Client: The target is the putative N-acetyltransferase YsnE: MQRTIEIRTDDLSGEATRRLIALHLAGMHDNSPSESVHALDIEALRHPSLSVWTAWIDGELAGVGALKSLDAHRGEIKSMRADDRFRGTGVGRALLRHIVEEARRRGMSSLWLETGTTEDFVPAQRLYESEGFVFCGPFEDYALDPFSVFMTRAL

The starting design is a 69-residue minibinder: MSKRMRKIFVKLRTYLRYLARFAPEAFDENGKMYDKPKEEIIKKFVERYKLTEKEIEELKKKMEEILNE

Predicted complex (target, then binder):
Amino acid sequence: MQRTIEIRTDDLSGEATRRLIALHLAGMHDNSPSESVHALDIEALRHPSLSVWTAWIDGELAGVGALKSLDAHRGEIKSMRADDRFRGTGVGRALLRHIVEEARRRGMSSLWLETGTTEDFVPAQRLYESEGFVFCGPFEDYALDPFSVFMTRAL
Amino acid sequence: MSKRMRKIFVKLRTYLRYLARFAPEAFDENGKMYDKPKEEIIKKFVERYKLTEKEIEELKKKMEEILNE
């Protein structure tokens, strides 16, 4: 079954987008100690170094993803979340591919990410691997954390 | 050893293998893990799993066993 996924640049003004981000944060804090939660709240996502995209299926918000500019050559993928109603529909892959192409358009040479190690994060890890990401050690100011893994991809 | 501690030890082993491959800065030139990374890992496990003092000692012992394999 094939469904059309529309990717939009998002300025965080929409209630659906803000609700999905808030739900994502609540879920992360419920399942991890606060110092292990690296997800950005809405105000952090408004920072000029962040760009946000949303995925839509039949007019309904299906997912969100963000790109943080670390410097002129490196980006960090942040806030990747598919709405539970749309799991398995390819939303995560569509958002990831969009972000990869945007990073290339900006002249970035690599993308980086942090993700969880628990069972709930295994599908995300598999997605990233299937799209050319490989495991690496912590980057930037990330500390060692048994509940986080790090991945990178050359562009 | 309890079933829950067995699962925690599997997680610890998996993470230490990950570090050995992908975060070599946690280890000195002889392949021994620095004390600070060990302390950080133990702290995170204690916080995540709400380990008792007895379980913390079990975790520390298991960590040294894995690191000396």

Where do they meet?

Consultant: Mainly along the target's stretch from F135 to F150. On the binder's first helix, K11 hydrogen-bonds to target T117, Y15 and Y18 hydrogen-bond to the target's backbone, L19 meets L144, and F22 lies against F135 and C136. On the second helix, K44 forms a salt bridge with target D145, while F45, R48 and Y49 gather around target P146 and F147. All structures and binding effects here are computed, not measured. Each candidate is compared with the best design so far, called the reference.

Client: What does R48L do on the second helix?

Consultant: It ranks lower than the starting design. The arginine rests against target P33 and F147, and with leucine the binder cannot be placed reliably. A branched, purely nonpolar side chain may suit this spot poorly, but there are no trustworthy new contacts to confirm that.

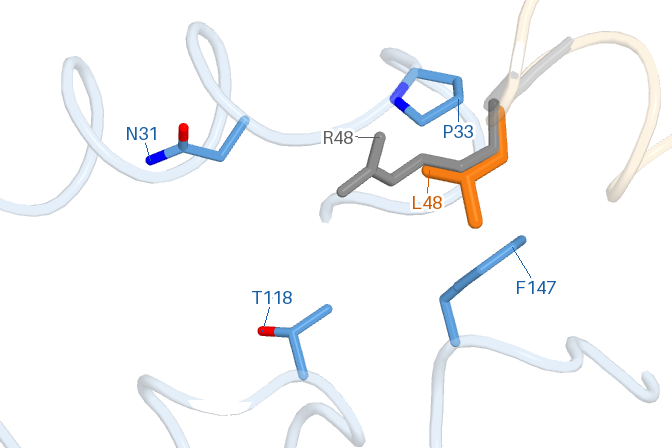
R48L laid onto the earlier pose, with the old side chain gray, the new one orange, and target N31, P33, T118 and F147 blue. Only one of the repeated predictions is pictured each time, with dashes for its possible hydrogen bonds; the text follows the consensus of the predictions, so the two can differ.

Client: And R21E, on the first helix?

Consultant: It ranks about level, so the reference stays. Neither side chain has a lasting contact with the target, which probably explains why reversing the charge matters so little.

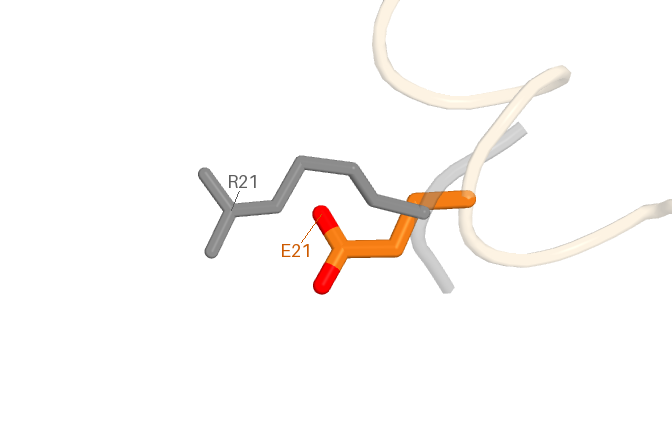
R21E, with no target residue near enough to draw.

Client: How does R48A fare?

Consultant: The calculation disfavors it. Alanine removes most of the side chain that lies against target P33 and F147, and the binder's placement again becomes uncertain. Together with leucine, this suggests that a helix-friendly nonpolar residue is not enough here.

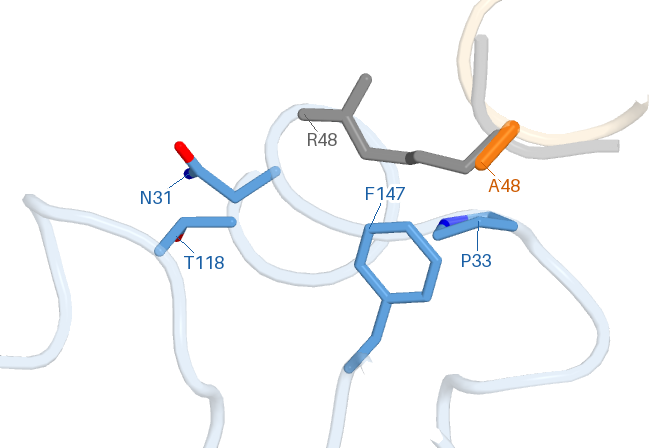
R48A with target N31, P33, T118 and F147.

Client: What about E40K, on the second helix?

Consultant: This candidate roughly ties with the reference and is not kept. Neither glutamate nor lysine engages the target consistently, so the charge seems to have no partner to attract or repel.

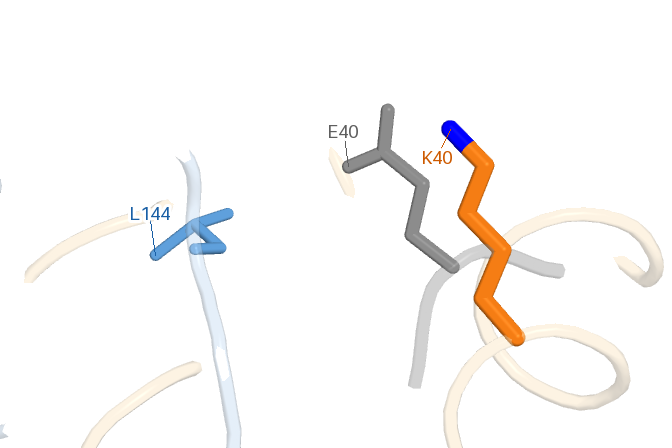
E40K with target L144.

Client: What happens with K11Q, on the first helix?

Consultant: It comes out ahead in the prediction and becomes the reference. Glutamine keeps the hydrogen bond to target T117 and the contact with F147, and also nestles against T117 and T118. Elsewhere, binder T14 now meets T117, and binder R48 hydrogen-bonds to the backbone of target D30. A shorter, neutral amide may fit beside these threonines more easily than a charge that prefers water.

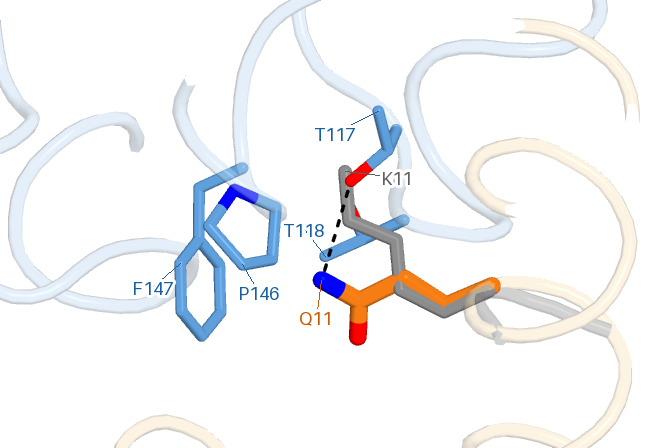
K11Q, with the old binder laid onto the new pose, beside target T117, T118, P146 and F147.

Client: With Q11 in place, what does R48H do?

Consultant: It ranks higher and is carried forward. Histidine gives up the hydrogen bond to target D30 but keeps P33 and F147 and adds S32. Binder I41 also meets target P146, and binder K44 hydrogen-bonds to target S36. Histidine and arginine both offer a flat, polar group, which leucine and alanine lack, and the compact ring may fit best between the proline and phenylalanine.

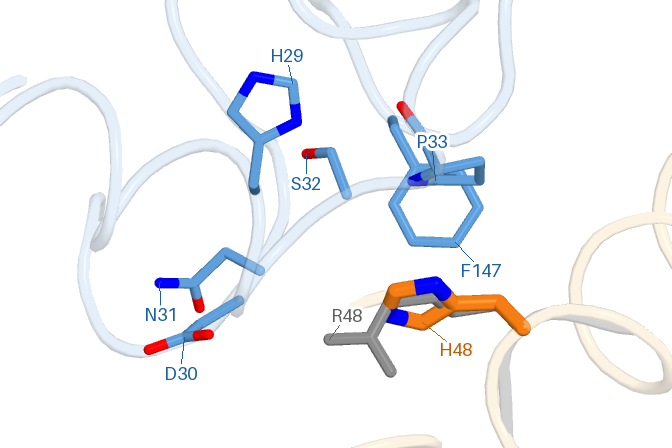
R48H with target H29, D30, N31, S32, P33 and F147.

Client: And next door, Y49W?

Consultant: The ranking hardly moves, and tyrosine stays. Both rings contact target F147, and tryptophan also reaches T118. Tyrosine apparently supplies enough aromatic surface already.

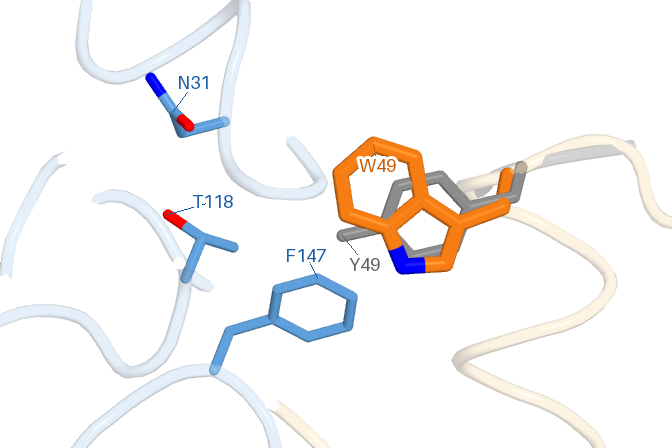
Y49W with target N31, T118 and F147.

Client: What about V10Y, on the first helix?

Consultant: This is a better predicted binder and the new reference. Valine has no regular partner on the target, whereas tyrosine reaches E119 and V122 on a target helix. The long ring plausibly extends the interface over surface that valine cannot cover. The gain comes even though binder K44 loses its hydrogen bond to target S36.

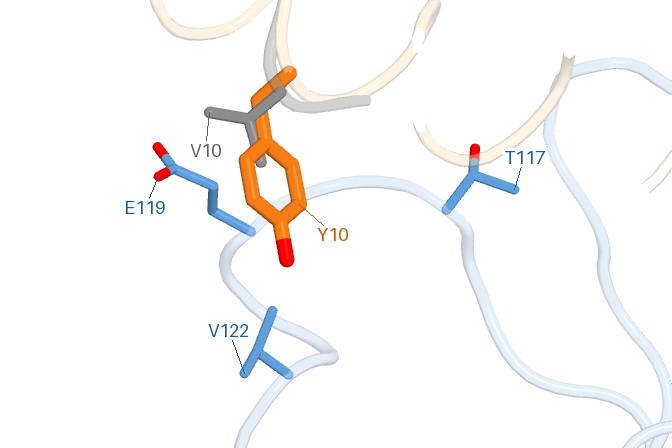
V10Y with target T117, E119 and V122.

Client: How does M1P compare?

Consultant: It comes out about even and is not adopted. The binder's first residue sits in a loop and makes no persistent target contact as methionine or proline, so stiffening it probably has little bearing on the interface.

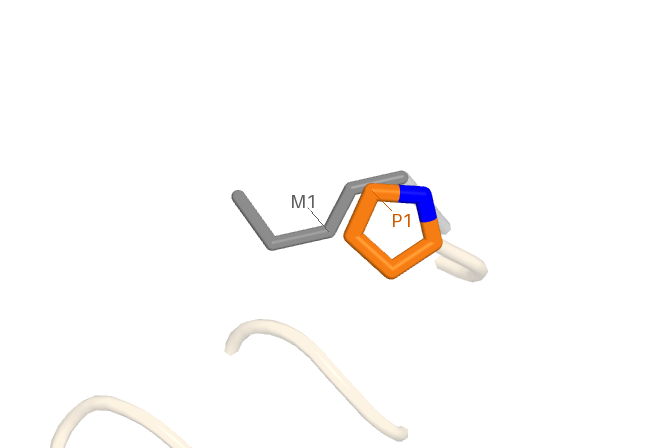
M1P, with no target residue within drawing range.

Client: And A26L, in the loop after the first helix?

Consultant: The calculation shows no clear preference, so alanine remains. Alanine has no stable contact, and leucine only grazes target L144. Two leucines are chemically compatible, but these probably bury too little surface to matter.

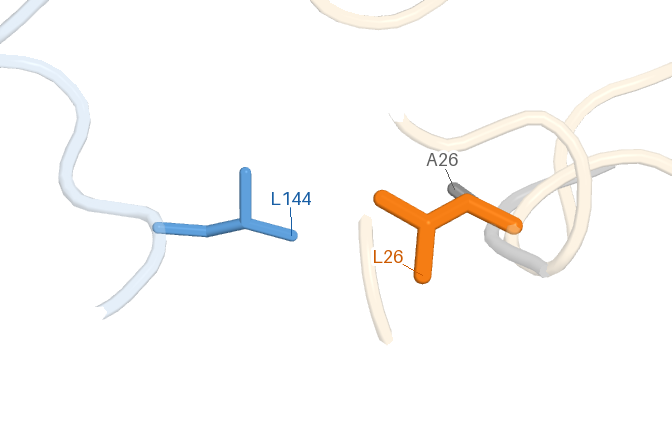
A26L with target L144.

Client: What does I41V do on the second helix?

Consultant: It comes out behind in the prediction. Isoleucine sits against target P146, while valine, one carbon smaller, scarcely reaches it. Nonpolar contacts depend on a close fit, so the resulting gap is the likely cost.

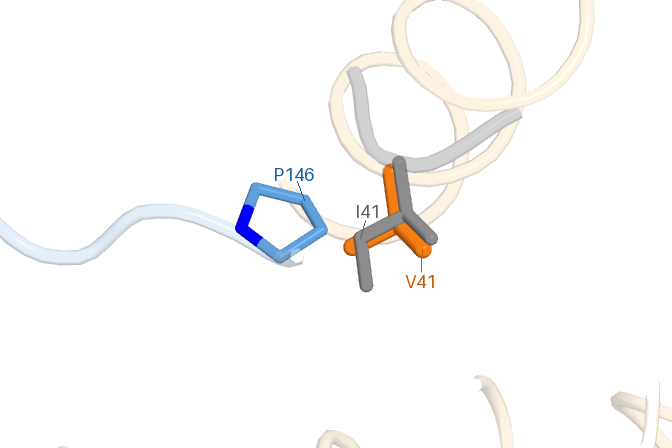
I41V with target P146.

Client: Back on the first helix, what about T14Q?

Consultant: It ranks about the same, and threonine is retained. Glutamine preserves the contact with target T117 and adds hydrogen bonds to that residue's backbone and to target Q125. Those bonds may only repay the cost of shedding water and ordering a flexible side chain.

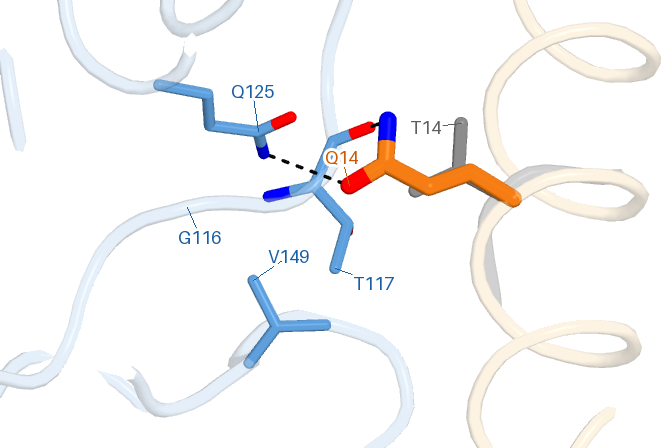
T14Q with target G116, T117, Q125 and V149.

Client: And T14W at the same position?

Consultant: That mutation is strongly disfavored by the calculation. Tryptophan trades target T117 for F135 and V149. Meanwhile, binder Y10 loses target E119 and V122, and binder Q11 loses F147. The bulky ring seems to disturb how this part of the helix sits, and a new salt bridge from binder K7 to target E119 does not compensate.

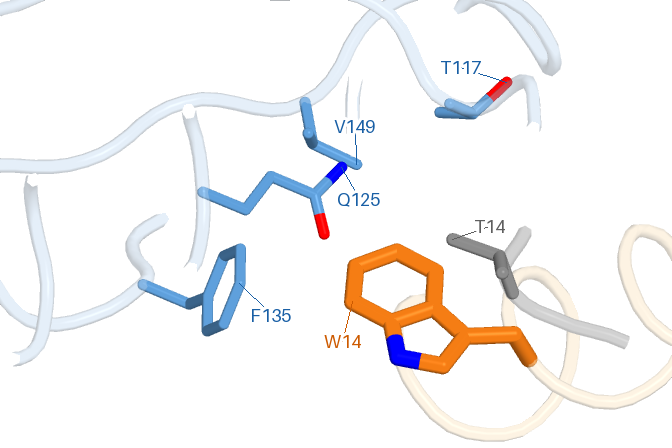
T14W with target T117, Q125, F135 and V149.

Client: How does F45M fare on the second helix?

Consultant: It is roughly level with the reference, which stays. Phenylalanine lies against target P146 and F147, whereas methionine just brushes F147. Binder Q11 gains a hydrogen bond to the backbone of P146, and binder K44 regains its bond to target S36. These may offset the loss, though the contacts do not settle it.

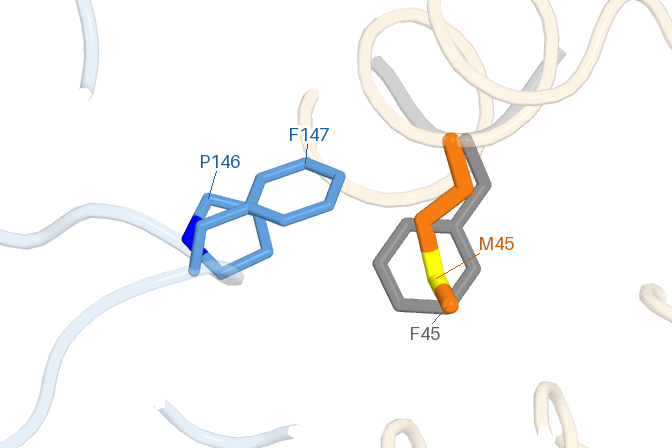
F45M with target P146 and F147.

Client: What about F22P, at the end of the first helix?

Consultant: It ranks far lower. Phenylalanine covers target F135, C136 and G137, and proline keeps only F135 and C136. The binder also shifts, so Y10 leaves target E119 and V122, and Q11 loses its hydrogen bond to T117. Proline lacks both the broad aromatic face and a backbone NH, and either loss could unsettle the helix's placement.

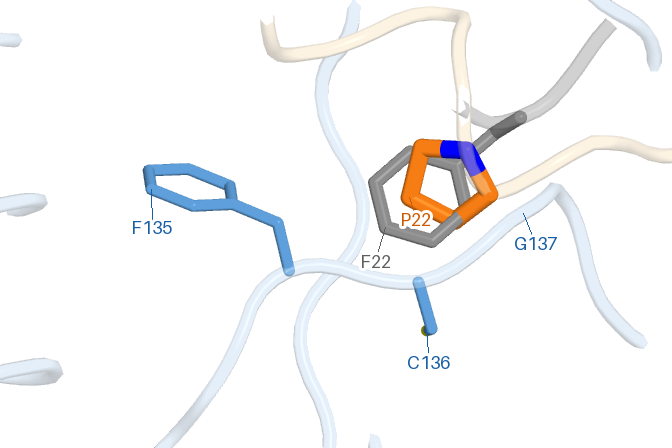
F22P with target F135, C136 and G137.

Client: What happens with Q11K in the current reference?

Consultant: The result is a much poorer predicted binder. Lysine still hydrogen-bonds to target T117 and touches F147, and it even adds a bond to the backbone of P146. However, the close fit against T117 and T118 disappears, binder T14 loses T117, and binder Y10 loses E119 and V122. Glutamine appears to help seat its neighbors as well as itself.

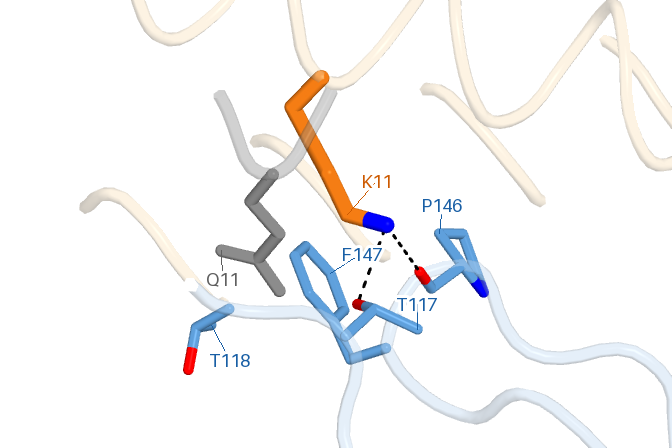
Q11K with target T117, T118, P146 and F147.

Client: And Y10H?

Consultant: This candidate falls behind in the prediction. Histidine keeps the contact with target V122 but not with E119. The smaller ring probably cannot span the patch that tyrosine covers.

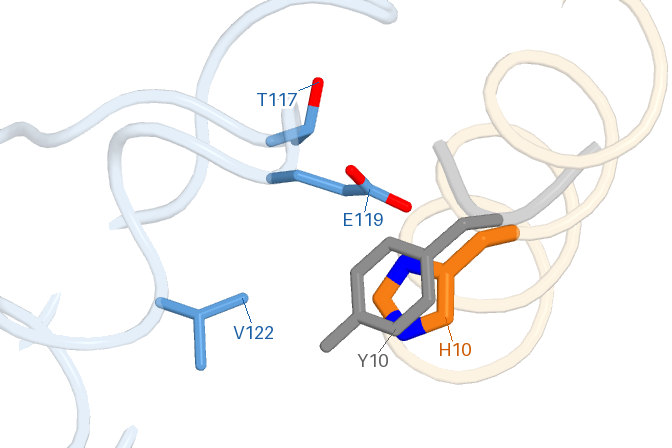
Y10H with target T117, E119 and V122.

Client: What does K7W do, a turn earlier on that helix?

Consultant: It ranks lower. Lysine only skims target E119, while tryptophan spreads over T118, E119 and V122. But binder Y10 loses E119 and V122, and binder Q11 loses target F147. The new ring seems to compete for surface the binder already uses.

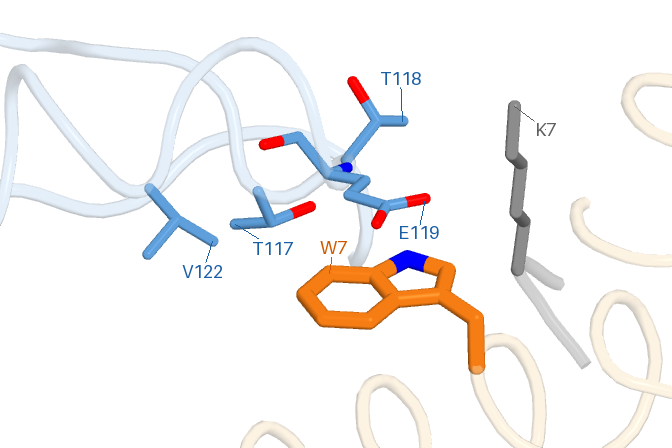
K7W with target T117, T118, E119 and V122.

Client: Which design is best overall?

Consultant: The one carrying V10Y, K11Q and R48H. It ranks far higher than the start, and its interface is predicted with confidence.

Its sequence is: MSKRMRKIFYQLRTYLRYLARFAPEAFDENGKMYDKPKEEIIKKFVEHYKLTEKEIEELKKKMEEILNE

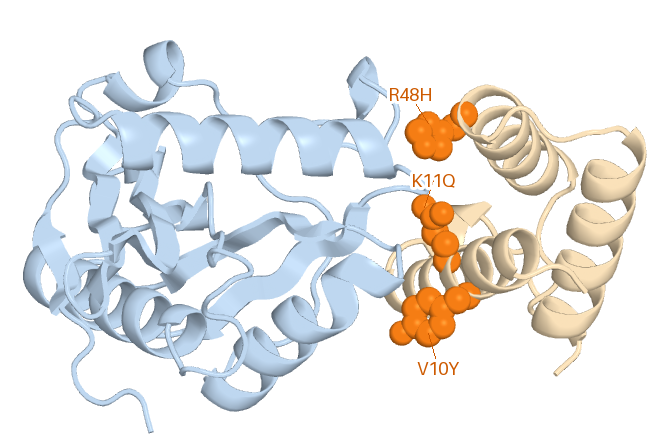
The final complex, with the target pale blue, the binder pale orange, and side chains that differ from the start as orange spheres.

Client: So what does this target want from a binder?

Consultant: On the binder's first helix, the predictions favor a long aromatic such as tyrosine at position 10 to span target E119 and V122, and a neutral amide at 11 against T117, T118 and F147. They also favor a polar residue of modest bulk at 14, and phenylalanine at 22 over target F135 to G137. Binder Y15 and Y18 supply hydrogen bonds to the target's backbone, and L19 and A23 meet L144, although no candidate tests these positions.

On the second helix, the predictions favor isoleucine's full reach at 41 against target P146, and a compact polar ring at 48 among S32, P33 and F147. Binder K44, also untested, pairs with target D145. Positions 45 and 49 flank target F147 with large side chains and tolerate methionine and tryptophan respectively.

The calculation argues against leucine or alanine at 48, lysine at 11, proline at 22, smaller side chains at 10 or 41, and tryptophan at 7 or 14. Mutations with little or no target contact make little difference, and added contacts are no guarantee of better predicted binding, especially when they cost Y10 and Q11 theirs.